# Mutating a nanobody against phosphoenolpyruvate--glycerone phosphotransferase

Target, from Thermomicrobium sp.: MVGLVIVSHSAKIAEGTREFALEMVKGVVPIYAVGGVEGDRLGTDVTKILEALQAALAEADDVLVLGDLGSSLLGARTAIELLDERARQRVRISQAALVEGAVIAAIEASVGKSRDEVEAAARQAVSVVKSAL

Starting nanobody (numbered sequentially, not by an antibody scheme): QVQLQESGGGLVQAGGSLRLSCAASGNLSNVYMRGWYRQAPGKERELVAGINDDGNTFYADSVKGRFTISRDNAKNTVYLQMNSLKPEDTAVYYCAVILELDPFGTDYETYWGQGTQVTVSS

All structures and binding effects described here were computed, not measured.

## Round 1: F58N/E100D/Y108P

F58N/E100D/Y108P was predicted to be harmless, and the parent sequence stayed. In the binder's CDR2, Phe58 had covered target Val46, Thr78 and Leu82, whereas the smaller Asn reached only Leu82. In CDR3, Pro108 gave up a hydrogen bond to target Arg77. New packing by Asp100 on target Leu74, and by binder Tyr32 on target Val46 and Gly75, may have compensated.

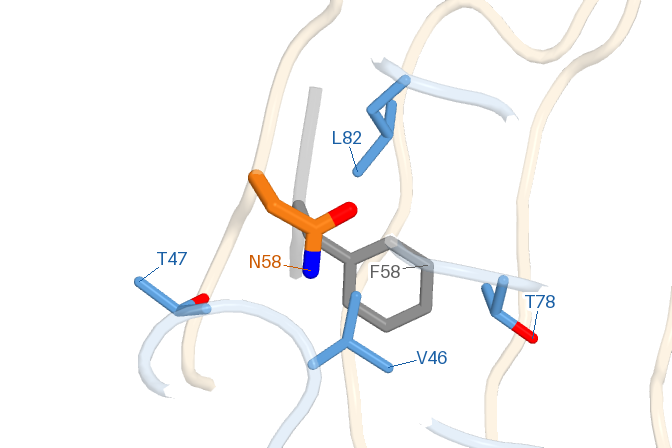
F58N beside target Val46, Thr78 and Leu82, with the old side chain gray, the new one orange and target residues blue. In every panel, a dashed line is a polar contact in that particular model; the text counts only contacts that most of the models share.

## Round 2: F58Y/Y59K/F104P

The predicted effect of F58Y/Y59K/F104P was neutral, so it was not adopted. Tyr58 kept an aromatic ring against target Val46 and Leu82, while position 59 remained peripheral. Pro104 lost a backbone hydrogen bond to target Gly70, perhaps offset by the same extra Tyr32 packing as before.

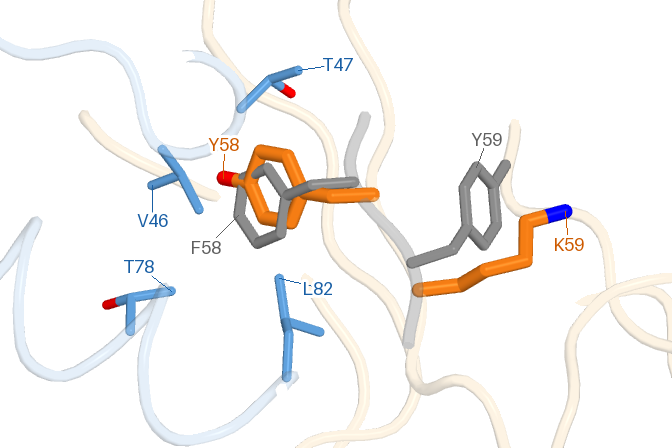
F58Y and Y59K with target Val46, Thr47, Thr78 and Leu82.

## Round 3: F58R/I98T/G105S

F58R/I98T/G105S gave a predicted loss and was dropped. Arg58 brought charge to a largely nonpolar patch and no longer reached target Thr78. In CDR3, the smaller, polar Thr98 lost isoleucine's packing on target Leu74, and Ser105 only grazed target Gly70. Any of the three could have contributed.

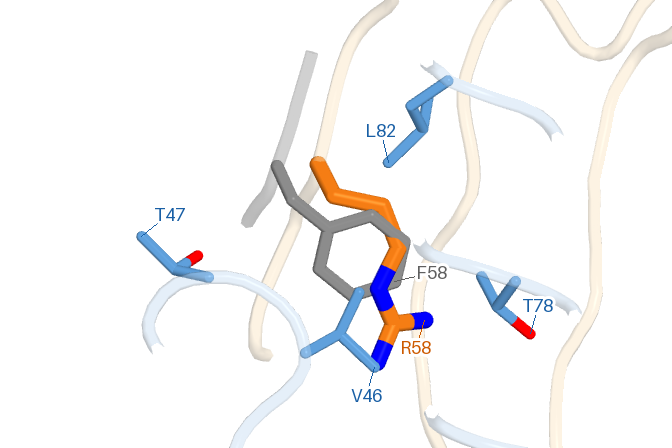
F58R with target Val46, Thr78 and Leu82.

## Round 4: F104L/T106N/D107E

F104L/T106N/D107E was predicted to be helpful and became the parent sequence. The backbone hydrogen bond from binder position 104 moved from target Gly70 to Ser71, while the amide of Asn106 bonded to the Gly70 backbone, which threonine had only brushed. Glu107 made no lasting contact. Two polar anchors in place of one plausibly seated CDR3 better.

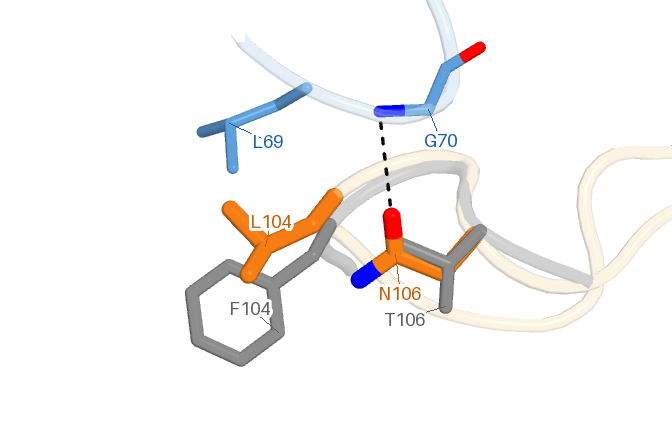
F104L and T106N near target Leu69 and Gly70.

## Round 5: F58W/L104F/Y108K

With F58W/L104F/Y108K, the nanobody was expected to be a weaker binder, and the set was discarded. Trp58 covered the same patch as Phe, and Phe104 added packing on target Leu69. However, Lys108 replaced the hydrogen bond to target Arg77 with a nearby like charge, and binder Tyr32 and Asn106 each lost a hydrogen bond. Repulsion was one plausible cause.

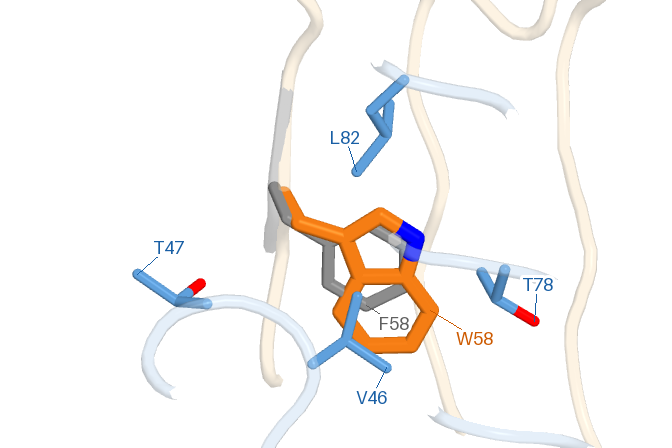
F58W against target Val46, Thr78 and Leu82.

## Round 6: Y32F/I98P/L104F

Y32F/I98P/L104F had a negative predicted effect and was not kept. In CDR1, Phe32 traded tyrosine's hydrogen bond to the target Gly75 backbone for wider packing on target Val46, Leu74 and Gly75. Pro98 came away from target Leu74 and may have distorted the base of CDR3. The return to Phe104, shared with round 5, was also a suspect.

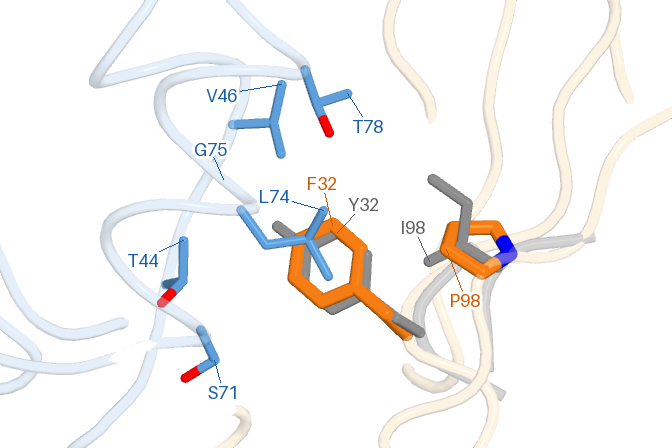
Y32F and I98P with target Val46, Leu74 and Gly75.

## Round 7: Y32F/I98V/L99K

No real change was predicted for Y32F/I98V/L99K, leaving the parent sequence in place. Phe32 lay against target Leu74 and Gly75, suggesting that the tyrosine hydroxyl was dispensable. Val98, branched and nonpolar like isoleucine, preserved the contact with target Leu74. Lys99 stayed off the interface.

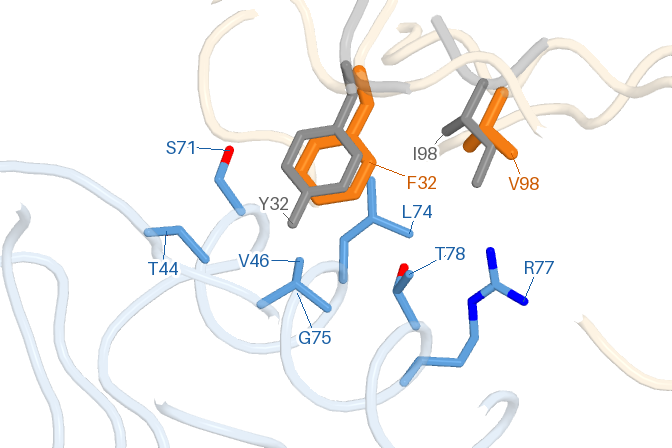
Y32F and I98V around target Leu74, Gly75 and Arg77.

## Round 8: Y59K/I98W/G105Y

Y59K/I98W/G105Y produced a large predicted loss and was rejected. Trp98 still touched target Leu74, Tyr105 found no steady partner, and the salt bridge from framework Glu44 to target Arg88 disappeared. Since Y59K had been tolerated in round 2, the two bulky CDR3 side chains were the likelier cause, perhaps by reshaping the loop.

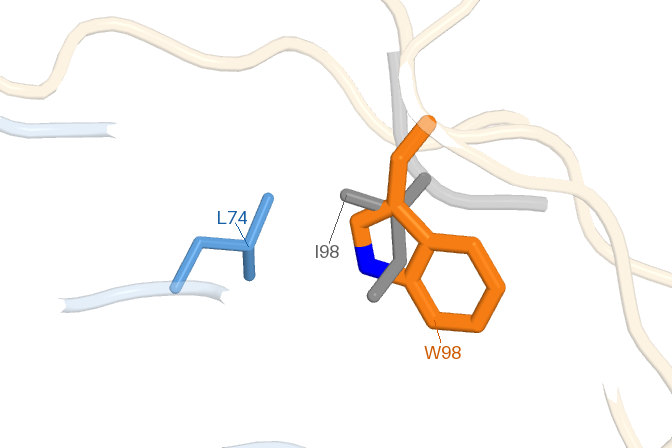
I98W next to target Leu74.

## Round 9: N56R/I98V/E100L

N56R/I98V/E100L brought a predicted gain and was carried forward. Asn56 in CDR2 had made no steady contact, but the longer arginine reached the backbone of target Thr44 with a hydrogen bond. Val98 and Leu100 only skimmed target Leu74. That made Arg56 the most plausible contributor, although it was not tested alone.

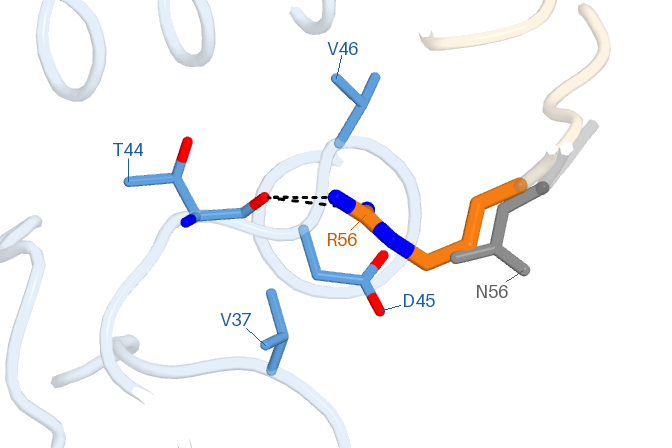
N56R near target Val37, Thr44 and Asp45.

## Round 10: Y32K/G105E/Y108L

Y32K/G105E/Y108L was predicted to be very harmful and was set aside. Lys32 had little contact with target Leu74, where the ring had packed, and Leu108 could not hydrogen-bond to target Arg77. Glu105 added charge without finding a partner. Binder Arg56 also lost its hydrogen bond and Glu44 its salt bridge, so the disruption spread beyond the mutated sites.

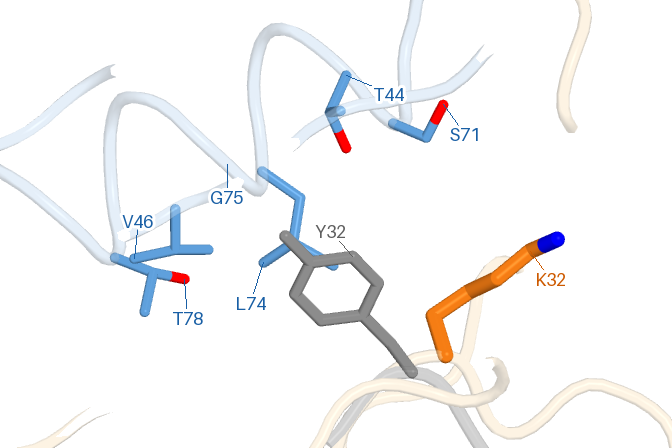
Y32K with target Ser71, Leu74 and Gly75.

## Round 11: Y32Q/F58Y/G105A

The Y32Q/F58Y/G105A variant was expected to be a much weaker binder and was not retained. Tyr58 kept all of phenylalanine's packing, but Gln32 lost the hydrogen bond to target Gly75. On either side of Ala105, binder Leu104 and Asn106 lost their bonds to target Ser71 and Gly70. The loop may have needed a backbone shape that glycine adopts most easily.

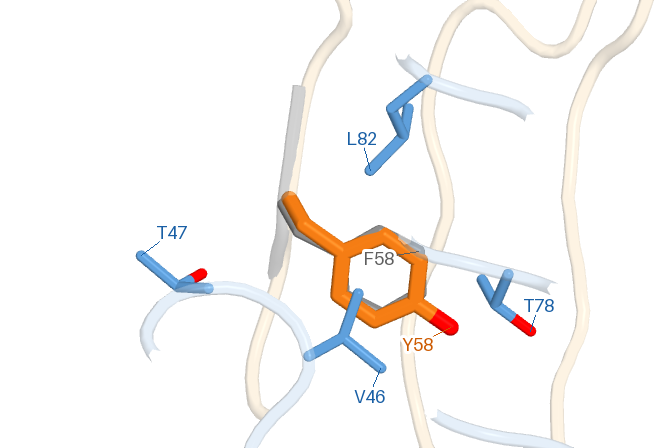
F58Y over target Val46, Thr78 and Leu82.

## Round 12: Y32F/M33S/R34M

Y32F/M33S/R34M was predicted to be harmless, and the parent sequence was unchanged. Phe32 again held a ring against target Leu74. Met33 had only grazed target Thr78, and Arg34 had no steady contact, so replacing these CDR1 residues removed little from the interface.

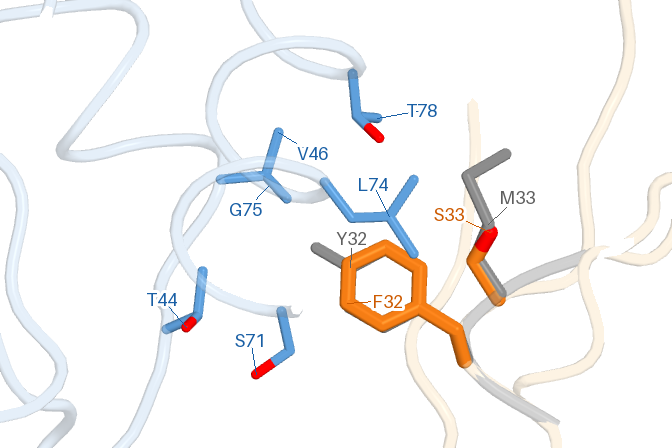
Y32F and M33S near target Leu74, Gly75 and Thr78.

## Round 13: Y32L/R56M/N106L

The predicted effect of Y32L/R56M/N106L was strongly negative, and it went no further. The complex could not be modelled reliably, so the new contacts were unknown. The mutations removed the binder side chains that had hydrogen-bonded to the backbone of target Gly75, Thr44 and Gly70, a role that leucine and methionine could not fill.

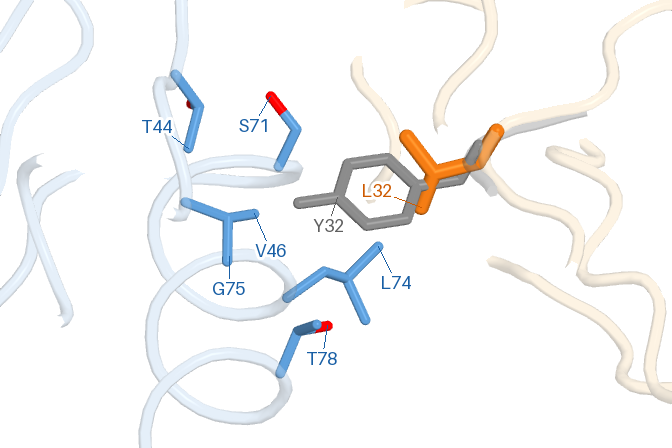
Y32L with target Ser71, Leu74 and Gly75.

## Round 14: Y32F/M33S/N52Q

Y32F/M33S/N52Q was expected to be a stronger binder and became the parent sequence. One methylene longer than Asn, Gln52 in CDR2 packed on target Val46 and hydrogen-bonded to the backbone of target Thr44 and Val46. Binder Arg56 left Thr44 to lie against target Val37 and form a salt bridge with target Asp45. Phe32 covered target Ser71, Leu74 and Gly75.

The comparison with round 12, which had R34M in place of N52Q, pointed to Gln52 as the likely source of the gain.

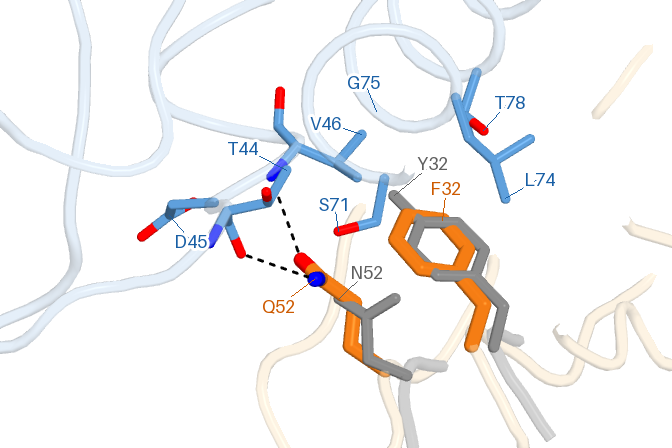
Y32F and N52Q with target Thr44, Val46, Leu74 and Gly75.

## Round 15: Q52V/F58I/N106L

A large loss was predicted for Q52V/F58I/N106L, which was discarded. Val52 had no amide to bond to the backbone of target Thr44 and Val46, and Ile58 missed target Thr78. Leu106 exchanged its hydrogen bond to target Gly70 for packing on target Leu69. Nonpolar contact apparently made a poor substitute for those polar anchors.

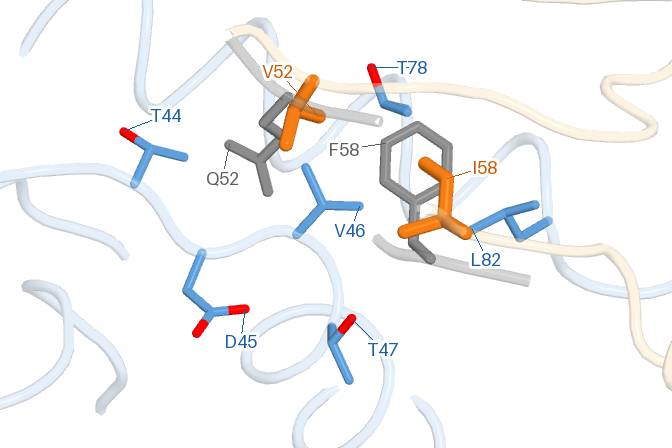
F58I and Q52V near target Thr44, Val46, Thr78 and Leu82.

## Round 16: R56Y/G105T/Y108L

R56Y/G105T/Y108L was predicted to be severely harmful and was dropped. No dependable binding arrangement emerged, so any explanation was tentative. Tyr56 lacked the charge to pair with target Asp45, Leu108 lacked a hydrogen-bonding group for target Arg77, and the branched Thr105 probably restricted CDR3.

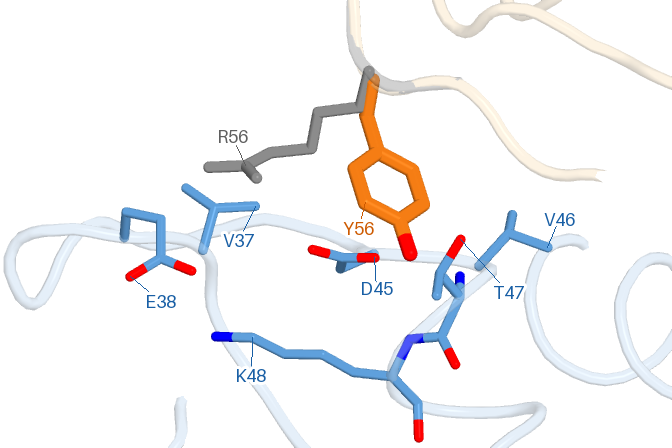
R56Y laid onto the earlier design's pose, near target Val37, Glu38 and Asp45.

## Round 17: R56V/F58K/Y108V

With R56V/F58K/Y108V, the predicted effect was strongly negative, so the parent sequence stood. The placement of the nanobody was again uncertain. The short valines could not have reproduced the polar interactions with target Asp45 and Arg77, and Lys58 put a charge where a ring had covered target Val46 and Leu82.

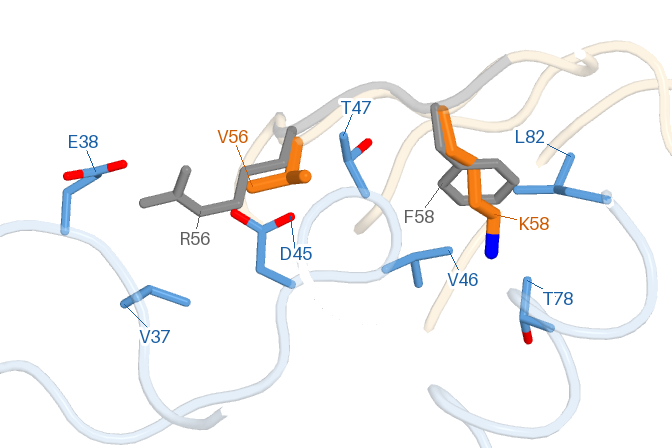
F58K and R56V laid onto the earlier design's pose, with target Asp45, Val46 and Leu82.

## Round 18: F32L/Q52H/R56H

F32L/Q52H/R56H was expected to be a far weaker binder and was not adopted. Of the ring's three target partners, Leu32 retained only Leu74. His52 still touched target Val46 but lost both backbone hydrogen bonds. His56, shorter than arginine and mostly uncharged, stayed against target Asp45 without a salt bridge.

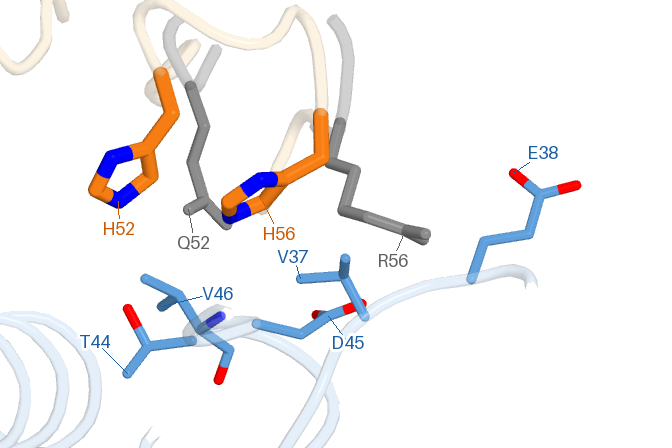
R56H and Q52H with target Val37, Thr44, Asp45 and Val46.

## The final design and the target's preferences

The best design came from round 14 and carried Y32F/M33S/N52Q/N56R/I98V/E100L/F104L/T106N/D107E. It was predicted to be a much stronger binder than the start, with a confidently modelled interface.

Final sequence: QVQLQESGGGLVQAGGSLRLSCAASGNLSNVFSRGWYRQAPGKERELVAGIQDDGRTFYADSVKGRFTISRDNAKNTVYLQMNSLKPEDTAVYYCAVVLLLDPLGNEYETYWGQGTQVTVSS

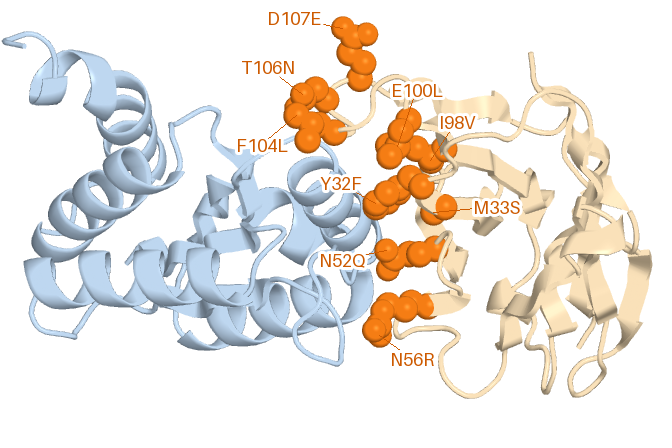
The whole final complex, with the target pale blue, the binder pale orange and side chains that differ from the start as orange spheres.

The predictions favored nonpolar cover for the target's helices. That meant an aromatic ring at binder position 32 and Val or Ile at 98 against target Leu74, with Phe58 over target Val46, Thr78 and Leu82. Tyr108 added packing and a hydrogen bond to target Arg77, although positions 58 and 108 both tolerated smaller residues in round 1. The unmutated framework residues Tyr37 and Leu47 met target Glu81, and Asp61 bonded to target Gln54.

At the target's loops, the predictions favored polar groups with enough reach: Gln52 for the Thr44 and Val46 backbone, Arg56 for Asp45, and Asn106 for the Gly70 backbone. Beside Asn106, they favored Gly105 and Leu104, whose backbone bonded to target Ser71.

Because mutations always came in threes, the warnings remain inferences. Predicted losses accompanied every nonaromatic residue at binder position 32, every replacement of Gly105, positive charge at 58 or 108, Thr, Pro or Trp at 98, and every removal of Gln52, Arg56 or Asn106.